Side-chain preferences of a minibinder against an ABC transport auxiliary lipoprotein

The target is a Hyphomicrobiales protein containing an ABC-type transport auxiliary lipoprotein component domain. Its binding site spans strands, loops and a few helical positions, combining hydrophobic side chains, exposed backbone and charges of both signs.

Target sequence: MRFDMTLAFPLPSRALAVGALLLALGGCGGTVPTTFDLTAVPGAARAGAARRSLVVAEPVGLQPFEADRIIVREPGGSLSFLGGGQWADRLPRLVQARLIQSLENANRLRSVSRPGDKIAADTLLVTEIRAFDIAAGTREAVVDLSAKLISDATGAVVAARVFEARVPVQDVTPASAANGLDRALSIVLADVVRWIGKGS

The binder has 81 residues and meets this site with two helices.

Starting sequence: GAAEHRRDEYAFEEQADQEFAKYFKEFRKEREERKRRFGLTPEQAARALQEFFERYRARERELSREREAWRRRKEAARNNQ

Folding the sequences together gives this model.
């Protein structure tokens, strides 16, 4: 079945291509948004046999958190895009990649993979991005990730936990926002890795 | 009141969890039956799991929109008190 879920978001490549074209016209109207990455957390090496295989599903979230835009939350709860910056990929894909990398860095699992990879999984990690934004009222980067571990053998949710981090930002600019969100994500990723390690 | 709002939010989350569990249970049953009757290569198993999560992701996005709409209605009602 083909879902009607087309990429409704403007792709970063289309925005960059338009910006590059406009620069050739003398630079009067085009801007090229700065692209920001997110980072994985490092892990301590550990000895011993890793016994579990984990499949990390792509995170889900509200439509604004499904795109490659940096999000600002106003005091009344409305969400808007922060101009001038973008993520290196769709936010859920980027977060998934950093979850996988962080879990691999911890080296406590036999494998960490995506649903499409040809590796049998003991456990599924299913997550939701509930917040990935700058809270404008408090000038904080907020990352809120809901996580569930599901046994492939039984289909049961064997553990669930919400992870939140808030990190002050100096101002609401693309560089400051991206840096703050990266730091908040690092806190969340470290906590997720520890949480999974305790259950493995 | 606050207890009623908490109960409504809990109902949304519980229903979403129950829906995932139902769909995943049905997926697991189909996968085991295919494996038993025809065999299931690693490629086939991976594709099936990927397709399950693609369908689940589309449904969860719908639930997220419903949760957002519910939250906005509750906030509007509270502000009108």
């Amino acid at each position: 079945m083909r879902f009607d879920m087309t990429l409704a978001f403007p792709l970063p490549s289309r925005a960059l291509a338009v910006g590059a074209l406009l620069l050739a016209l003398g630079g009067c109207g085009g801007t090229v948004p700065t692209t920001f990455d997110l980072t994985a957390v490092p892990g301590a090496a550990r000895a011993g046999a890793a016994r579990r295989s984990l499949v990390v599903a792509e995170p889900v979230g509200l439509q604004p958190f499904e795109a490659d835009r940096i999000i600002v939350r106003e005091p009344g709860g409305s969400l808007s895009f922060l101009g001038g910056g973008q993520w290196a990929d769709r936010l859920p894909r980027l977060v998934q990649a950093r979850l996988i990398q962080s879990l691999e860095n911890a080296n406590r699992l036999r494998s960490v993979s995506r649903p499409g990879d040809k590796i049998a999984a003991d456990t599924l990690l299913v997550t939701e991005i509930r917040a990935f934004d700058i809270a404008a009222g408090t000038r904080e980067a907020v990352v809120d990730l809901s996580a569930k571990l599901i046994s492939d053998a039984t289909g049961a949710v064997v553990a669930a936990r919400v992870f939140e981090a808030r990190v002050p930002v100096q101002d609401v600019t693309p560089a400051s926002a991206a840096n703050g969100l990266d730091r908040a994500l690092s806190i969340v990723l470290a906590d997720v890795v520890r949480w999974i390690g305790k259950g493995s | 009141g606050a207890a009623e709002h908490r109960r409504d939010e809990y109902a949304f989350e519980e229903q979403a969890d129950q829906e995932f569990a139902k769909y995943f249970k049905e997926f697991r049953k189909e996968r085991e039956e295919r494996k038993r009757r025809f065999g299931l290569t690693p490629e086939q198993a991976a594709r099936a799991l990927q397709e399950f999560f693609e369908r689940y992701r589309a449904r969860e996005r719908e639930l997220s929109r419903e949760r957002e709409a519910w939250r906005r209605r509750k906030e509007a009602a509270r502000n009108n008190q």

Nothing here was measured; the structures and outcomes all come from computational prediction. Each variant is made from the current lead, the best design so far, and compared with it. Edits are always to the binder.

1. Valine in place of Arg57 has a strongly detrimental effect on predicted affinity. The arginine, on helix 2, forms salt bridges with target Glu58 and Glu66, hydrogen-bonds to the backbone of Pro59 and lies against Val60. The variant cannot be placed reliably on the target, plausibly because a short, nonpolar side chain cannot supply those polar links.

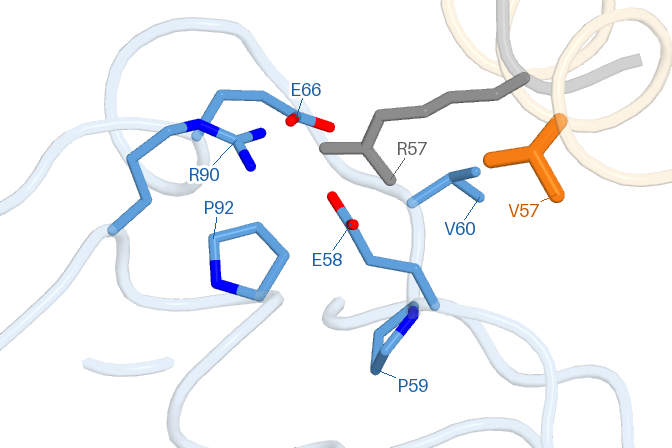
Valine (orange) in place of Arg57 (gray), overlaid on the earlier pose, with target residues including Glu58, Pro59 and Glu66 in blue. Only one of the repeated predictions is pictured each time, with dashes for its possible hydrogen bonds; the text follows the consensus of the predictions, so the two can differ.

2. Modelled with glutamine in place of Arg61, the design appears to be a stronger binder. The arginine, on helix 2, only grazes target Gly61, Gln63 and Glu66, whereas glutamine hydrogen-bonds to Glu66. The shorter amide may suit this spacing better, even though it gives up a charge opposite to the glutamate's. This variant becomes the current lead.

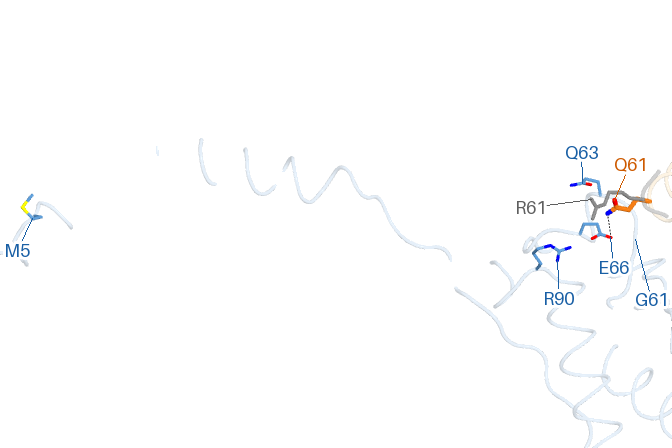
Glutamine in place of Arg61, beside target Gly61, Gln63 and Glu66.

3. With lysine in place of Ala46, the design is expected to be a far inferior binder. The alanine, on helix 2, rests against Gly116 in a target loop, and the variant yields no dependable binding geometry. A methyl group so close to the target backbone probably leaves little room for a long, charged replacement.

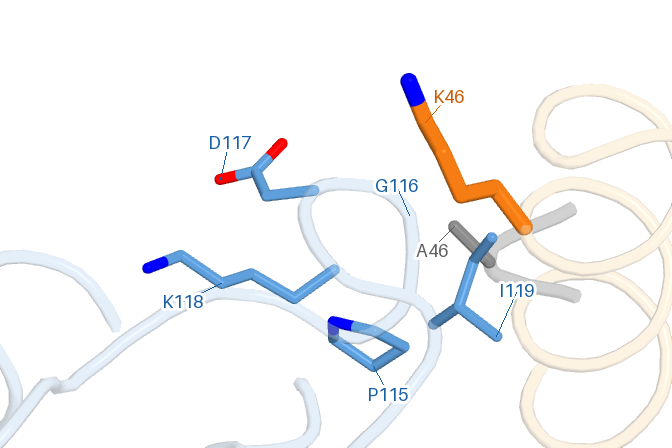
Lysine in place of Ala46, near target Pro115, Gly116 and Lys118.

4. With tyrosine in place of Arg28, the binder is predicted to grip the target much worse. From helix 1, the arginine hydrogen-bonds to the backbone of target Asp152, Ala153 and Thr154. Tyrosine lies along this loop but keeps only the bond to Ala153, and binder Gln50 loses contact with target Pro115 and Gly116. A hydroxyl seems a poor substitute for arginine's spread of hydrogen-bond donors.

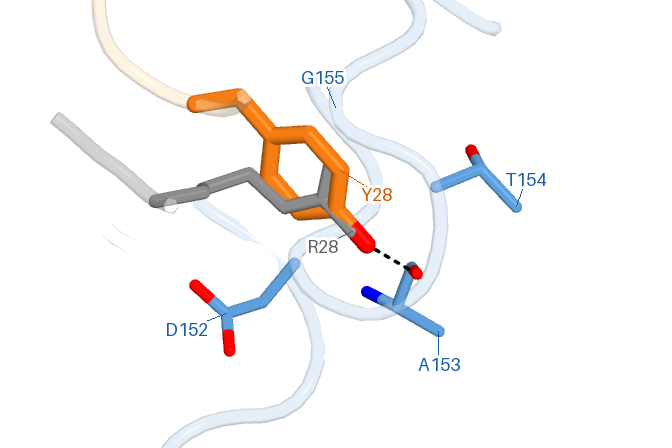
Tyrosine in place of Arg28, beside target Asp152 through Gly155.

5. Carrying glutamine in place of Arg28 and tryptophan in place of Ala46, the binder forms a far weaker computed interaction than the current lead. No trustworthy arrangement of the complex emerges. Glutamine may fall short of the target loop around Ala153, and tryptophan may crowd target Gly116, but their effects cannot be separated.

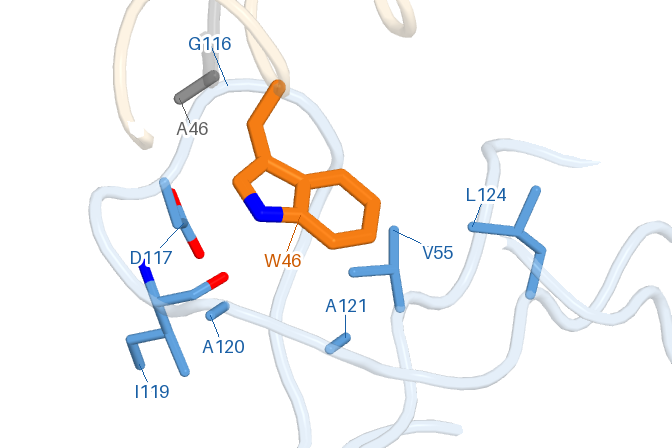
Tryptophan in place of Ala46, near target Val55, Gly116 and Leu124.

6. With tyrosine in place of Glu60, predicted affinity increases greatly. The glutamate, on helix 2, touches target Val60 but sits near the like charge of target Glu128. Tyrosine lies against target Val60, Gly61 and Glu128 and hydrogen-bonds to the last, while binder Arg67 loses its salt bridge to that residue. Relief of repulsion, the added contacts or both could explain the gain. This variant is now the current lead.

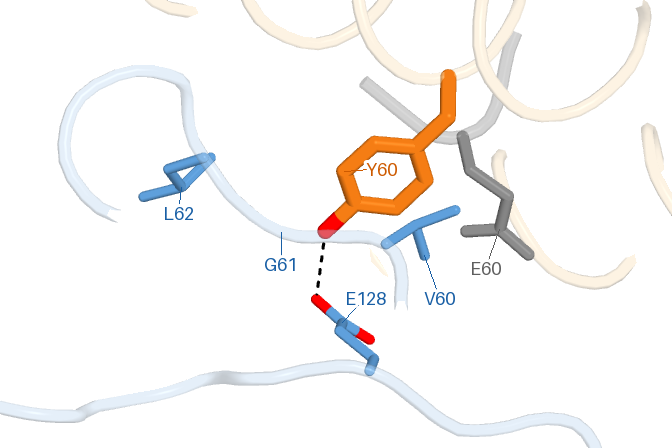
Tyrosine in place of Glu60, beside target Val60, Gly61 and Glu128.

7. Methionine in place of Arg57, together with tyrosine in place of Ser64, is detrimental to predicted affinity. Methionine still touches target Glu58 and Val60 but gives up the salt bridges and backbone hydrogen bonds. Further along helix 2, tyrosine settles against target Leu62 and Gln63, where serine only brushed Leu62. The lost polar links may outweigh the added packing, though neither edit is isolated.

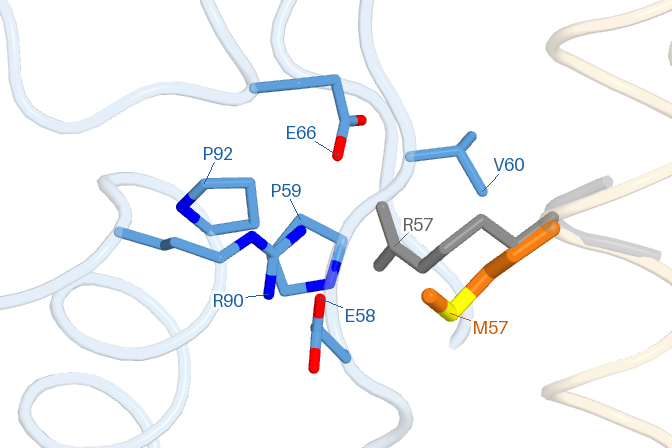
Methionine in place of Arg57, near target Glu58, Val60 and Glu66.

8. Modelled with tyrosine in place of Arg31, the design appears to be a weaker binder. The arginine, on helix 1, engages target Asp152 through a salt bridge and a backbone hydrogen bond. Tyrosine makes no lasting contact, which suggests that this acidic spot is better served by a flexible, positive side chain.

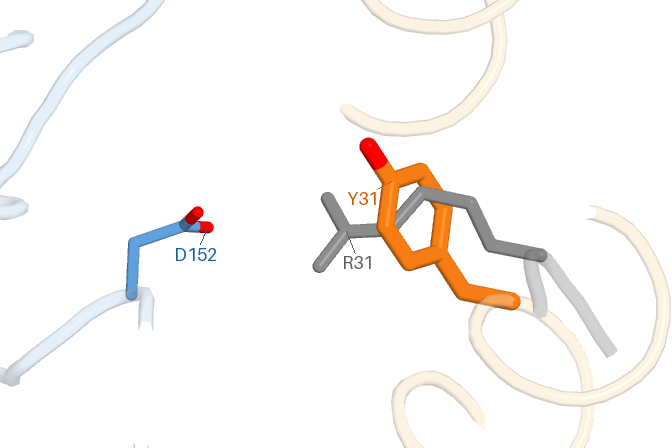
Tyrosine in place of Arg31, with target Asp152.

9. With isoleucine in place of His5 and arginine in place of Tyr10, the design is expected to be an equivalent binder. Neither helix 1 position holds a persistent target contact before or after, which fits the indifference to such different chemistry. The edits are not carried forward.

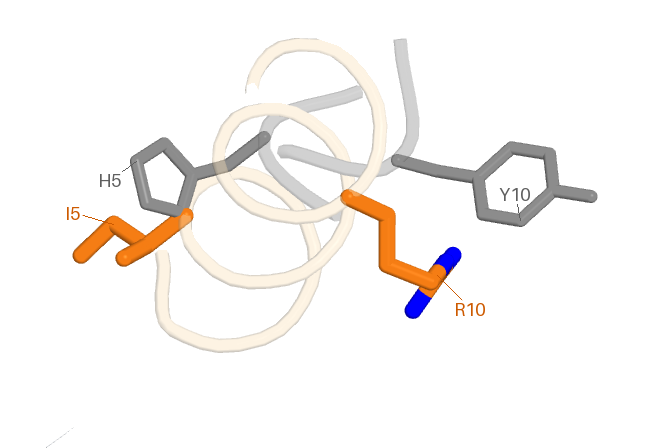
Isoleucine in place of His5 and arginine in place of Tyr10, with no target residue near enough to draw.

10. With arginine in place of Tyr10 and phenylalanine in place of Arg67, the binder is predicted to grip the target better. Position 10 still makes no lasting contact. On helix 2, Arg67 only skims target Leu62, whereas phenylalanine packs against it. Binder Glu9 also gains contact with Leu62, and binder His5 with target Gly77. Covering the leucine is a plausible explanation, although neither edit is tested alone. Both enter the current lead.

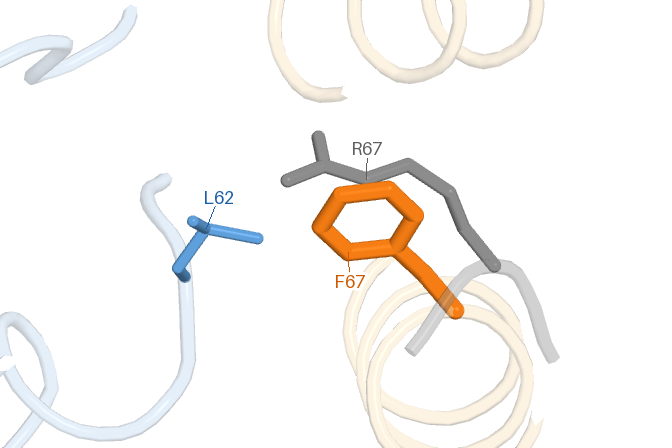
Phenylalanine in place of Arg67, beside target Leu62.

11. Carrying tyrosine in place of Phe24, the binder forms a computed interaction that roughly matches the current lead's. Either ring, projecting from helix 1, sits against target Leu124, Ile150 and Gly155. The hydroxyl adds a hydrogen bond to target Asp152, while binder Arg31 loses its bond to that residue's backbone, so the changes may offset each other. Phenylalanine stays.

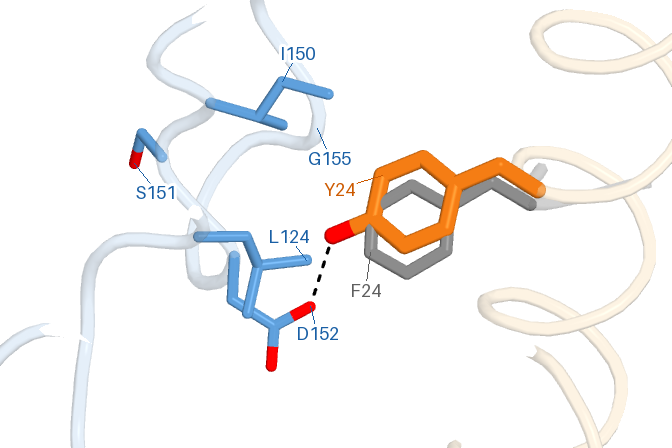
Tyrosine in place of Phe24, near target Leu124, Ile150 and Asp152.

12. With isoleucine in place of His5 and phenylalanine in place of Asp17, predicted affinity is maintained. Isoleucine touches target Gly77, as histidine does. Asp17, also on helix 1, forms a salt bridge with target Lys148 but lies near the like charge of target Glu128. Phenylalanine exchanges both for packing against target Lys148, Ile150 and Val157, possibly an even trade. Neither edit is kept.

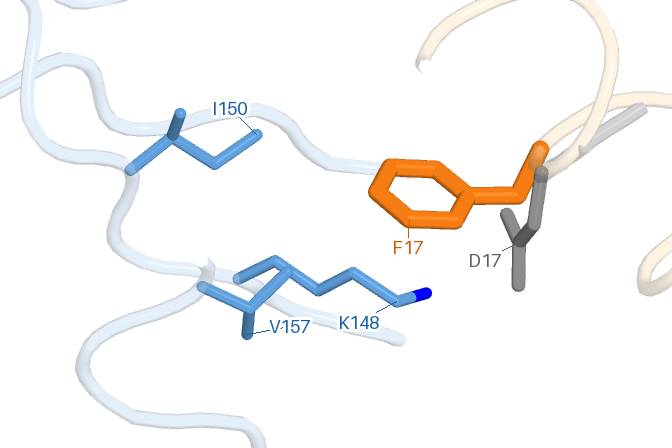
Phenylalanine in place of Asp17, with the earlier binder overlaid on the new pose beside target Lys148, Ile150 and Val157.

13. Isoleucine in place of His5, together with arginine in place of Lys29, has no appreciable expected effect on affinity. Position 5 keeps its contact with target Gly77. Position 29, on helix 1, remains positive and without a stable partner on the target. The current lead is unchanged.

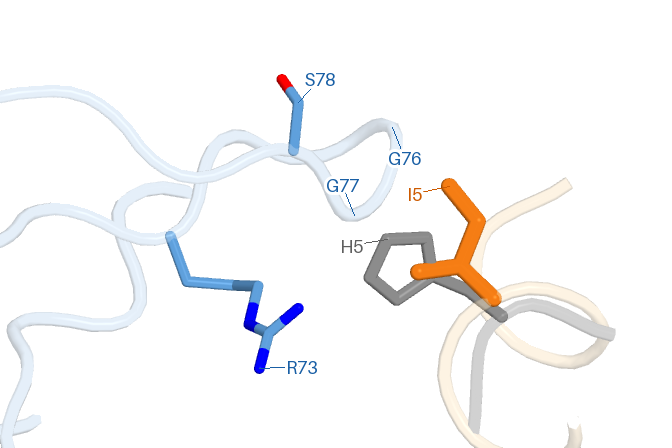
Isoleucine in place of His5, near target Arg73 and Gly77.

14. Modelled with methionine in place of Glu9 and aspartate in place of Arg28, the design appears to be a much weaker binder. Methionine, on helix 1, keeps contact with target Leu62 but loses the salt bridge to target Arg73. The short aspartate lets go of the target loop from Ala153 to Gly155 and has no side-chain donors to offer its backbone. This fits the earlier sensitivity of position 28, but either edit could contribute.

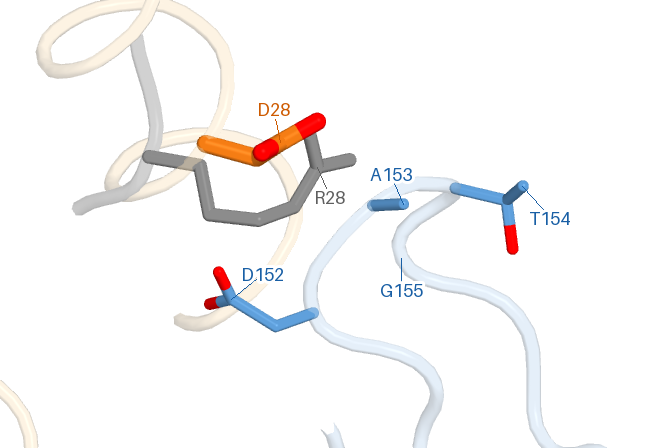
Aspartate in place of Arg28, with target Asp152 through Gly155.

15. With histidine in place of Phe24 and tryptophan in place of Phe53, the design is expected to be an inferior binder. Histidine gains a hydrogen bond to target Asp152 but loses Ile150 and Gly155. On helix 2, tryptophan retains target Ala57, Pro115 and Val126 but loses Leu124. Together, the more polar ring and the bulkier one seem to fit this hydrophobic patch less well.

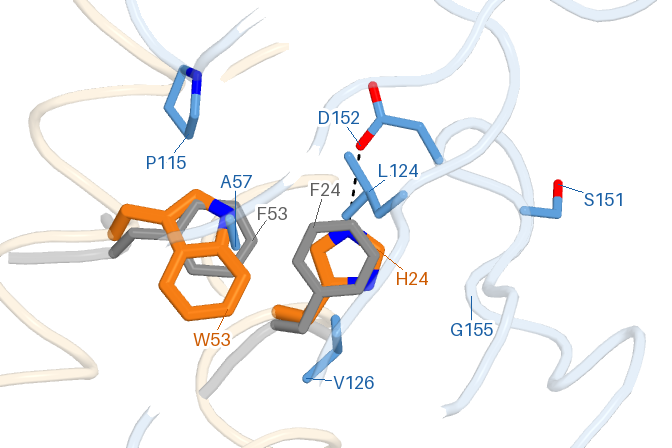
Histidine in place of Phe24 and tryptophan in place of Phe53, near target Pro115, Leu124, Val126 and Asp152.

16. With phenylalanine in place of Asp17 as the only edit, the binder is predicted to grip the target about the same. The ring again trades the salt bridge and nearby like charge for packing against target Lys148, Ile150 and Val157. Binder Arg57 also loses its backbone hydrogen bonds. The extra hydrophobic contact brings no apparent net benefit, and aspartate stays.

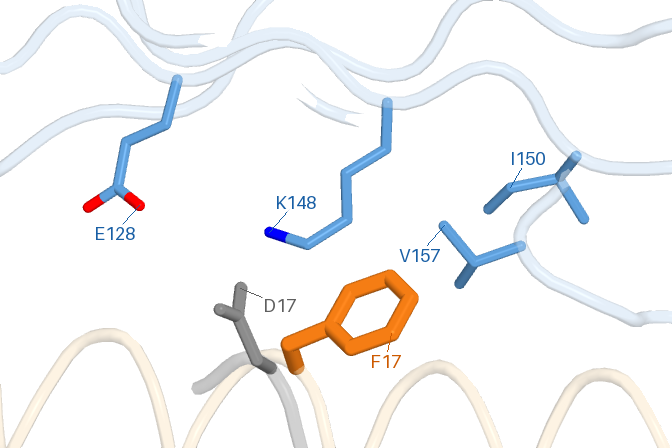
Phenylalanine in place of Asp17, near target Glu128, Lys148, Ile150 and Val157.

17. Carrying arginine in place of Asp17, the binder forms a computed interaction comparable to the current lead's. The salt bridge disappears, and arginine lies against target Lys148 despite their like charges. The contacts do not explain this tolerance, but it suggests that the original bridge contributes little overall. The edit is not kept.

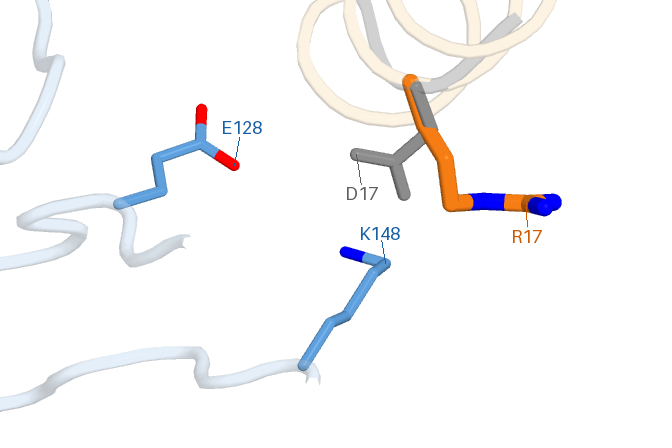
Arginine in place of Asp17, with target Glu128 and Lys148.

18. With alanine in place of Tyr60, predicted affinity is maintained. Alanine touches only target Val60, giving up Gly61 and Glu128, and binder Gln61 loses its hydrogen bonds. Because the ring is dispensable in this setting, the large gain in variant 6 probably owes more to removing a negative charge near target Glu128 than to tyrosine's own contacts. Tyrosine stays.

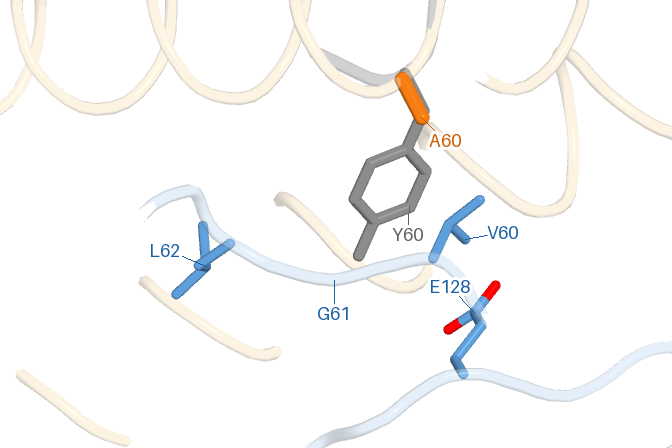
Alanine in place of Tyr60, near target Val60, Gly61 and Glu128.

The best design overall is variant 10, which carries arginine in place of Tyr10, tyrosine in place of Glu60, glutamine in place of Arg61 and phenylalanine in place of Arg67. It is predicted to bind far better than the start, and its interface is modelled with confidence.

Final sequence: GAAEHRRDERAFEEQADQEFAKYFKEFRKEREERKRRFGLTPEQAARALQEFFERYRARYQELSREFEAWRRRKEAARNNQ

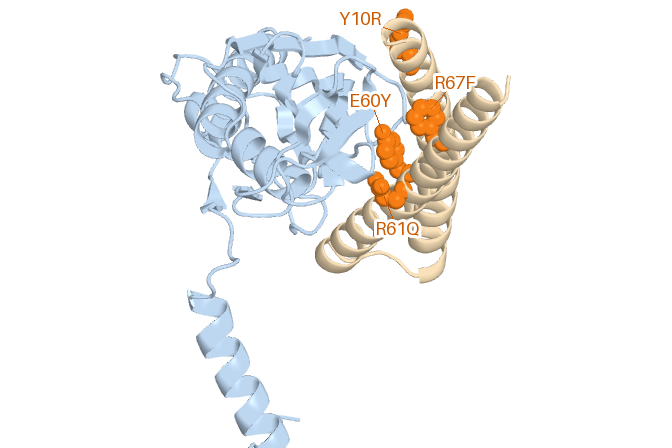
The final complex, with the target pale blue, the binder pale orange and side chains that differ from the start as orange spheres.

Against this target, the predictions favor a hydrophobic center supported by arginines. Binder Phe20, Phe24 and Phe53 cover the patch around target Leu124, Val126 and Ile150, with tyrosine also accepted at position 24. Binder Arg28 and Arg31 hold the target loop beginning at Asp152, while binder Arg57 pairs with target Glu58 and Glu66. Elsewhere on the binder, the predictions favor a small residue at 46, an uncharged one at 60, glutamine at 61 and, less certainly, phenylalanine at 67. Positions 5, 10, 17 and 29 tolerate the replacements tried. The changes to avoid are replacing those arginines, adding bulk opposite target Gly116, thinning the central aromatic packing and placing an acid at binder position 60, beside target Glu128.